The target is a helicase associated domain-containing protein from Arthrobacter, possibly a single domain of it: MTTPAETTAEAKVPAPPTPRHNRIWTGVFNDFTAWVDAKGAMPKRRTTDAEEYRLANWLNVQRANHRAGKLHEDYVKRLSTIPGAFQTRPTRTHRQWAEDIAAFYAKNGRLPGIGSSDQHERSLGHYLNDRLRPGLRAGIITAGDIEPIADIPGTVVPARKRTSSDAYFRDLQEYAAKHGRMPGWKDSRPLARWVRRVLTASENENTYRAYREGVAAVAAQVAGRS

The starting design is a 92-residue minibinder: SDDDDDSIDELLENIRVAIRVIAKMLAEIEAASGHLSAEGRRLLRQLKKFEKRFDKLEARAGAGSPEIRKQLRELLYELQQLFERVYIEAKR

The site on the target comprises a loop, Arg45 to Thr48, and the helical residues Ala50, Glu51, Tyr53, Arg54 and Asn57. On binder helix 1, Glu13, Asn14 and Val17 meet target Arg46, while binder Val21, Lys24 and Met25 lie along target Thr48, Ala50 and Tyr53. Binder helix 3 sets Phe83 and Tyr87 against the helical part of the site. All structures and outcomes here are computed rather than measured, and real binding may differ.

With A18V, the predicted association with the target seems to hold. Binder Ala18, in helix 1, only grazes target Tyr53, whereas the larger valine rests against it. The tyrosine also gains a hydrogen bond from binder Gln80 but loses its contact with binder Val21, so the changes may cancel. Ties are not carried forward, and the starting design remains the best so far.

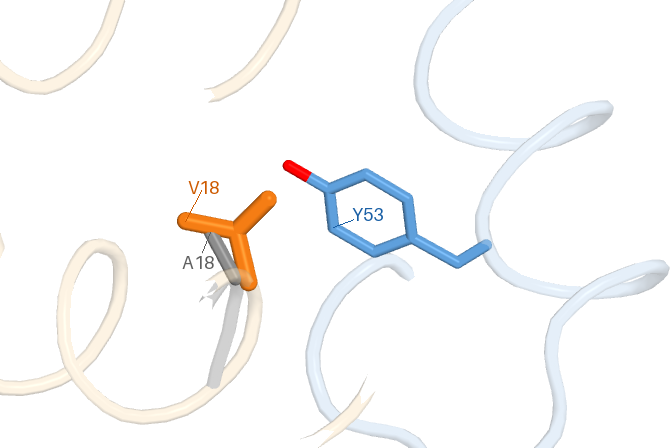
A18V beside target Tyr53, with the old side chain in gray, the new one in orange and the target in blue. The close-ups each come from a single predicted structure, whose polar contacts are dashed; the description keeps to bonds found in a majority of the models.

As a variant of the best design so far, F83L is predicted to be a far weaker binder. Binder Phe83 lies across target Ala50, Tyr53 and Arg54, and with leucine there the binder cannot be placed reliably. Hydrophobicity alone appears insufficient: a broad, flat ring probably covers this surface in a way that a smaller, branched side chain cannot.

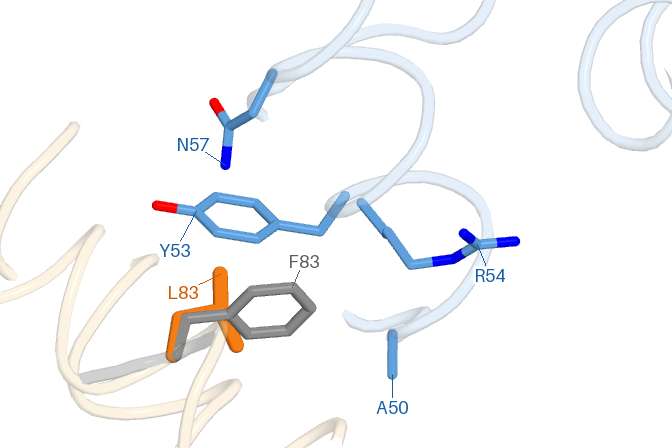
F83L overlaid on the earlier complex, with target Ala50, Tyr53, Arg54 and Asn57.

Modelled binding by the D2T+D5L+A18T+Y87W mutant trails that of the best design so far. In the binder's N-terminal loop, position 2 gives up a salt bridge to target Arg67, and position 5 a faint contact with target Thr91. Binder Thr18 gains a hydrogen bond to target Tyr53. Binder Trp87 lies against target Ala50, Glu51 and Arg54 but lacks the hydrogen bonds that tyrosine makes to the latter two. Losing that hydroxyl is a plausible cost, although the binder also moves and no substitution is isolated.

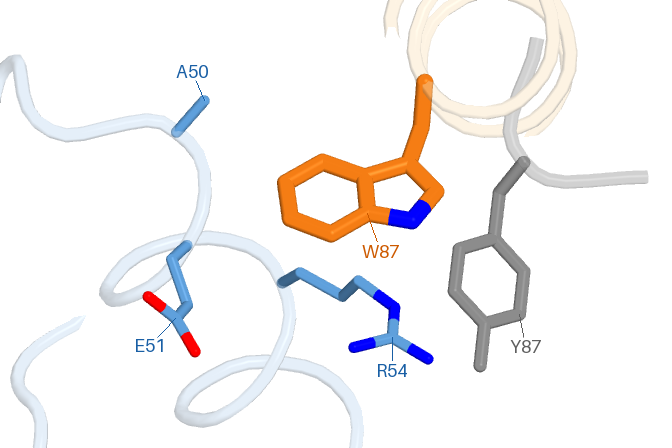
Y87W with target Ala50, Glu51 and Arg54.

E84D against the best design so far: equivalent in predicted binding. Neither acid at this position in binder helix 3 keeps a lasting contact with the target, which may be why shortening it matters little, even though the binder settles differently.

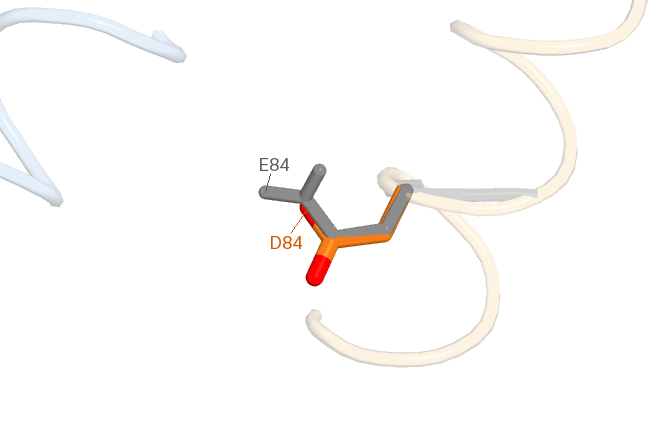
E84D, with no target residue near enough to draw.

With D3T+D5E+E10P+A18F, the computed association deteriorates sharply, and no dependable complex emerges. The original binder residues make only glancing contacts, with target Arg45, Thr91, Arg46 and Tyr53 respectively, so new strain seems likelier than lost attraction. Proline could disrupt binder helix 1, and phenylalanine could crowd target Tyr53 where valine fits, but these effects cannot be separated.

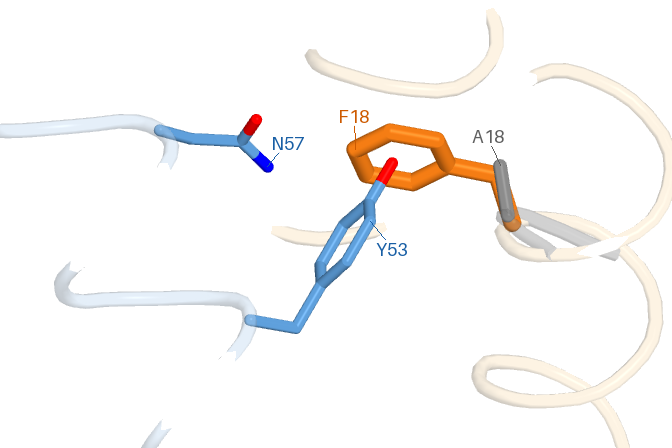
A18F overlaid on the earlier complex, with target Tyr53 and Asn57.

The V21L+F83L+E84Y+Y87Q mutant is expected to be a much weaker binder than the best design so far, and its placement is uncertain. It alters binder Val21, which nestles against target Thr48, Ala50 and Tyr53, along with both interface aromatics of helix 3 and the non-contacting position 84. F83L is severely damaging alone and could account for the result, so little can be inferred about the others.

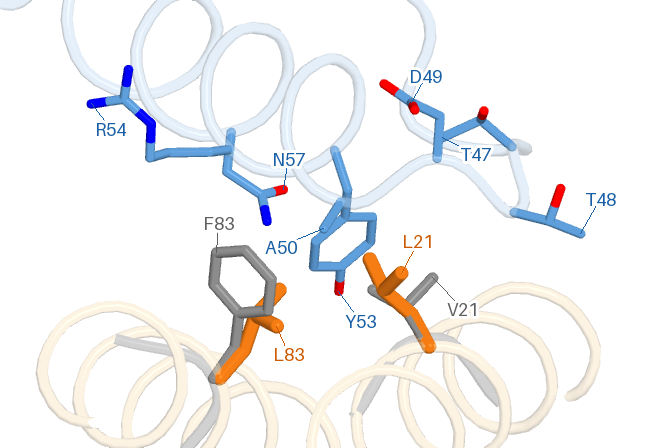
V21L+F83L overlaid on the earlier complex, with target residues including Thr48, Ala50, Tyr53 and Arg54.

Predicted binding by K24Q falls short of the best design so far. Binder Lys24 hydrogen-bonds to the backbone of target Thr48, whereas glutamine only brushes that residue and the binder repositions. Glutamine can also donate hydrogen bonds, so the target loop probably calls for lysine's longer reach or its charge.

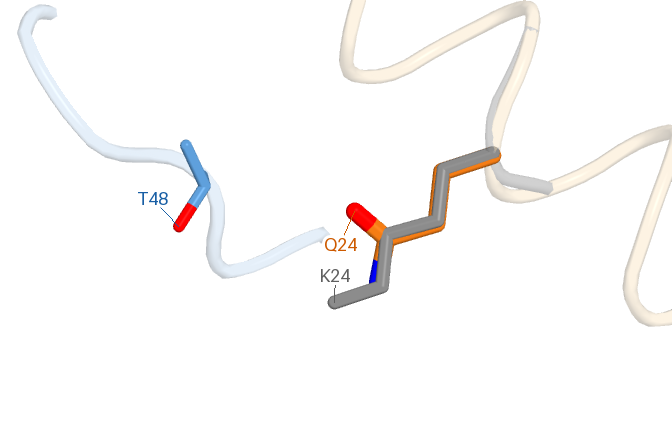
K24Q with target Thr48.

E13F against the best design so far: far weaker in predicted binding. Binder Glu13 lies alongside target Arg46, and the mutant has no convincing bound arrangement. Although the original contact is not a salt bridge, a flexible acid plausibly suits the arginine's surroundings better than a bulky, uncharged ring.

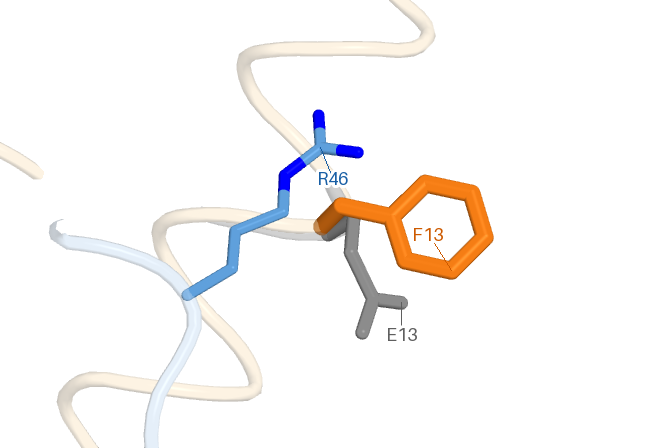
E13F overlaid on the earlier complex, with target Arg46.

With D2N+E13Q+A18S+E84D, the modelled association seems to deteriorate. The binder moves, and its residue 2 trades the salt bridge with target Arg67 for contact with target Ala64. Binder Gln13 still meets target Arg46, binder Ser18 gains a hydrogen bond to target Tyr53, and binder Asp84 stays out of contact. Lost charge at position 13 is one possible cause. Once again, a new hydrogen bond from position 18 does not offset whatever is lost.

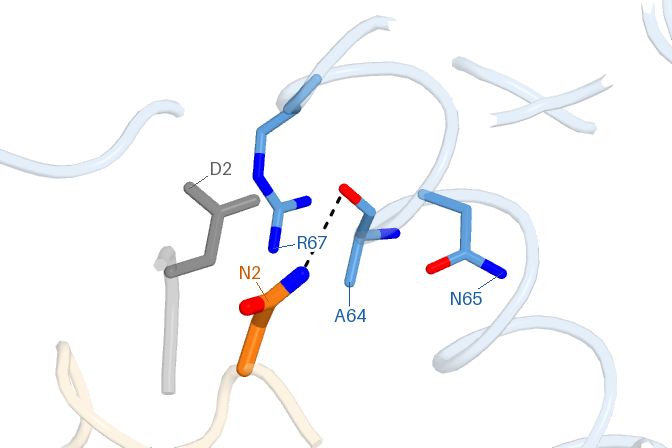
D2N with target Ala64, Asn65 and Arg67.

As a variant of the best design so far, D2V is predicted to be about as effective a binder. The binder sits differently, and valine finds no lasting partner to replace target Arg67. The salt bridge therefore appears dispensable, as exposed ion pairs on flexible ends often are.

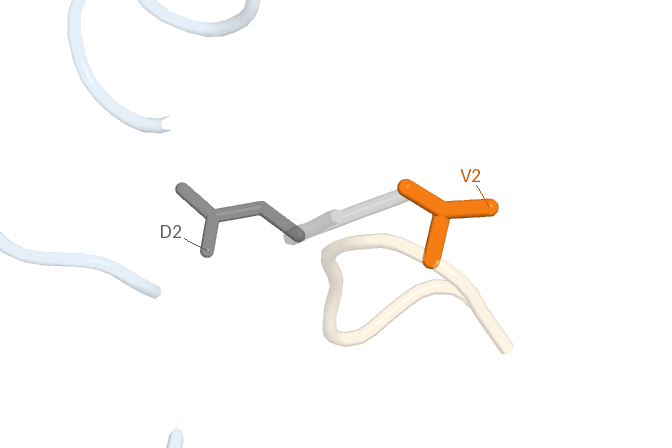
D2V, with no target residue close enough to show.

Computed binding by D2P surpasses that of the best design so far. The salt bridge to target Arg67 goes again, but the binder resettles with its Pro2 against target Asn60, Val61 and Ala64. Since valine also removes the charge and brings no gain, the benefit probably comes from proline's compact ring or its restrained backbone. D2P is carried forward.

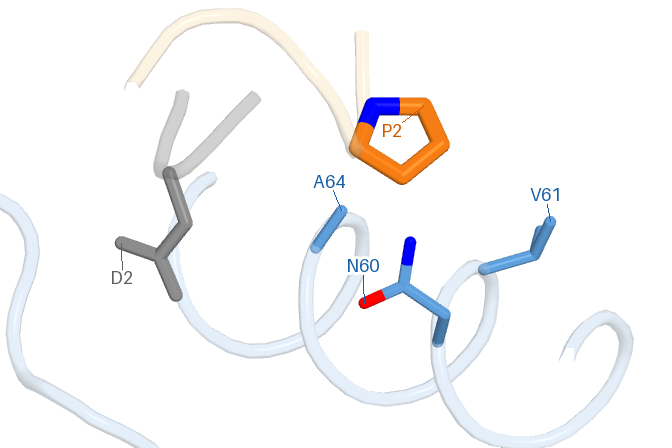
D2P with target Asn60, Val61 and Ala64.

P2K+I8Q+D55T+S65V against the best design so far, which now includes D2P: weaker in predicted binding. Lysine keeps none of the proline's contacts, and as the binder moves, its Asp3 loses a salt bridge to target Arg45. Binder position 8 loses a marginal contact with target Asp130, while binder positions 55 and 65 have no stable partner before or after. Undoing the proline is a reasonable explanation, though it is not tested alone here.

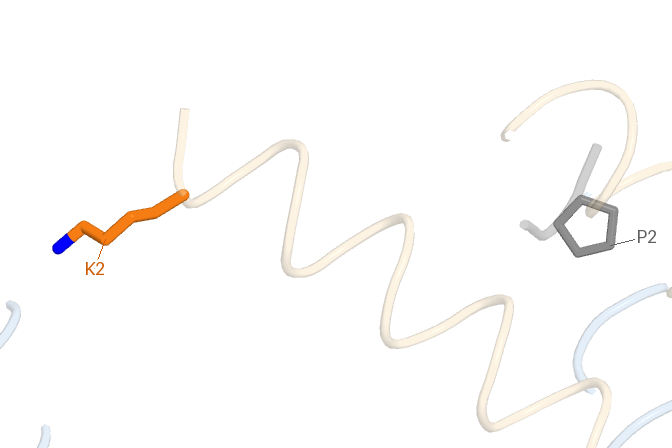
P2K, with no target residue within drawing range.

With L47F, the predicted association seems to hold. Neither leucine nor phenylalanine at this position in binder helix 2 engages the target consistently. The binder's placement changes, but the added bulk offers no evident advantage and is not kept.

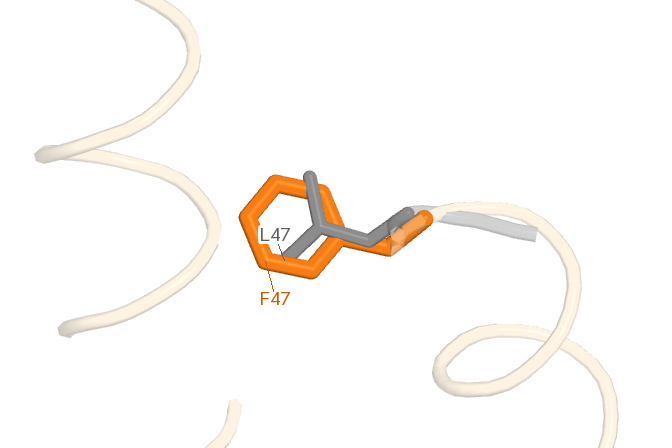
L47F, with no target residue near enough to appear.

As a variant of the best design so far, E13L is modelled as a weaker binder. Leucine still touches target Arg46, but the binder shifts and its Val17 loses contact with that arginine. Phenylalanine, leucine and, in combination, glutamine all fare worse at binder position 13, which suggests that the negative charge matters beyond simply filling the space.

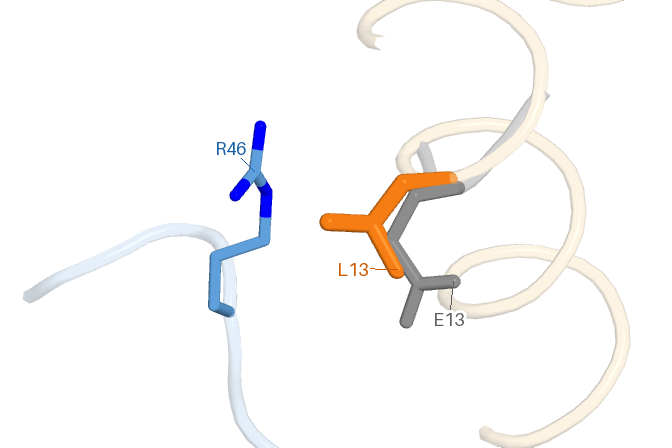
E13L with target Arg46.

Predicted binding by I8T+K56Y+F83L+Y87F lags far behind the best design so far, with no trustworthy placement on the target. Binder Ile8 and Lys56 only skim target Asp130 and Arg197 respectively. The other substitutions remove the ring at binder position 83 and the hydroxyl at 87, where tyrosine bonds to target Glu51 and Arg54. F83L could again explain the loss, leaving the cost of Y87F unresolved.

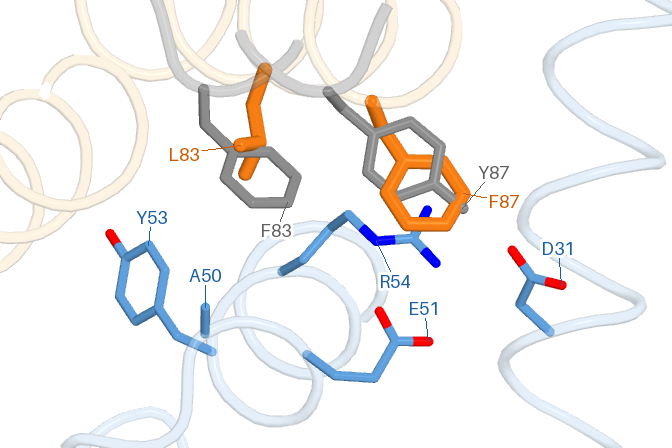
Y87F+F83L with target Asp31, Ala50, Glu51, Tyr53 and Arg54.

D9E+G40A+Q80N+E84L against the best design so far: stronger in predicted binding. In binder helix 3, Gln80 has only fleeting contacts with target Arg45, Tyr53 and Asn57, whereas the shorter asparagine hydrogen-bonds to that tyrosine as the binder readjusts. Binder position 9 loses its hydrogen bond and packing with target His126, and binder position 84 its slight contact with target Arg54. Binder Ala40 has no lasting target contact but may steady helix 2, since alanine favors helices more than glycine does. The new hydrogen bond is an appealing explanation, yet no single substitution can take the credit. All four are carried forward.

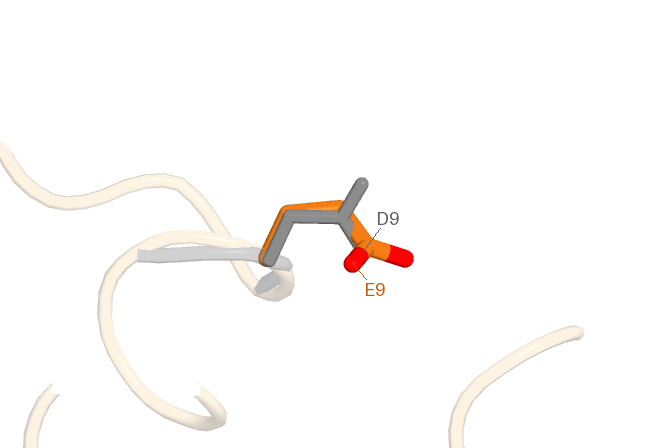
D9E, with no target residue close enough to draw.

With D6E, the computed association seems to hold. Binder Asp6, in the N-terminal loop, has no regular partner, while the longer glutamate reaches target Arg45 and forms a salt bridge. As with D2V, an ion pair from this loop appears to count for little, and the substitution is not kept.

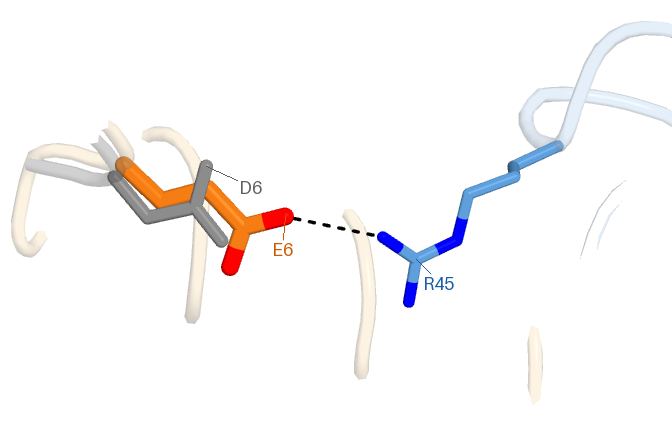
D6E with target Arg45.

The N14Q+Y77H+N80D+F83Y mutant is predicted to be a far weaker binder than the best design so far, and it yields no well-defined complex. N14Q lengthens a side chain that hydrogen-bonds to target Arg46, and N80D puts a charge on one that bonds to target Tyr53. F83Y adds a hydroxyl to the ring covering target Ala50, Tyr53 and Arg54. Any of these could be responsible, while binder Tyr77 has no persistent target contact to lose.

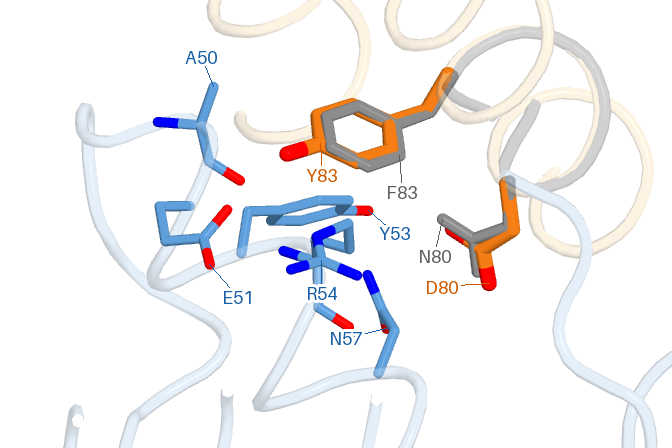
F83Y+N80D overlaid on the earlier complex, with target Ala50, Glu51, Tyr53, Arg54 and Asn57.

The best design overall carries D2P+D9E+G40A+Q80N+E84L, has a confidently modelled interface and is predicted to bind better than the starting design: SPDDDDSIEELLENIRVAIRVIAKMLAEIEAASGHLSAEARRLLRQLKKFEKRFDKLEARAGAGSPEIRKQLRELLYELNQLFLRVYIEAKR

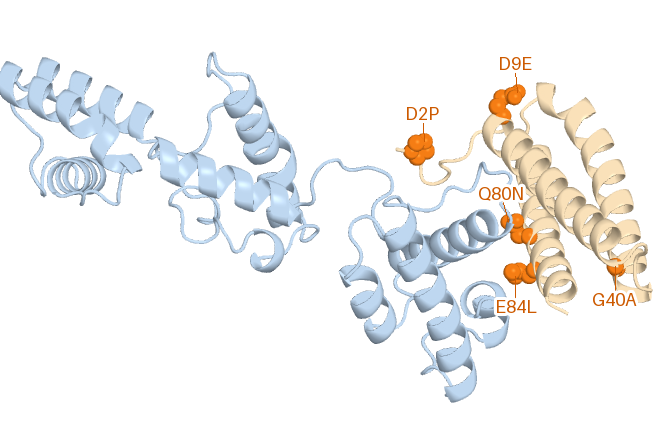
The whole final complex, with the target in pale blue, the binder in pale orange and the side chains that differ from the start as orange spheres.

The predictions favor a binder that holds the target's loop with helix 1 and the adjoining helical surface with helix 3. Around target Arg46, they favor keeping the binder's acidic Glu13, with Asn14 for a hydrogen bond and Val17 for packing. Binder Lys24 reaches the backbone of target Thr48, and binder Val21 and Met25 give nonpolar cover around target Ala50. On binder helix 3, the favored set is phenylalanine at 83 across target Ala50, Tyr53 and Arg54, tyrosine at 87 bonding to target Glu51 and Arg54, and asparagine at 80 bonding to target Tyr53. Single substitutions support the choices at binder positions 13, 24 and 83, while the rest depend on contacts or combined mutants. Proline is also favored at binder position 2, although its contacts are not among those defining the final interface.

The clearest things to avoid in the binder are leucine at 83, a hydrophobic residue at 13 and glutamine at 24. Proline within helix 1 and a large ring at 18 are suspect on weaker evidence. Salt bridges from the N-terminal loop appear to be a poor investment, since removing or adding one can leave predicted binding about the same.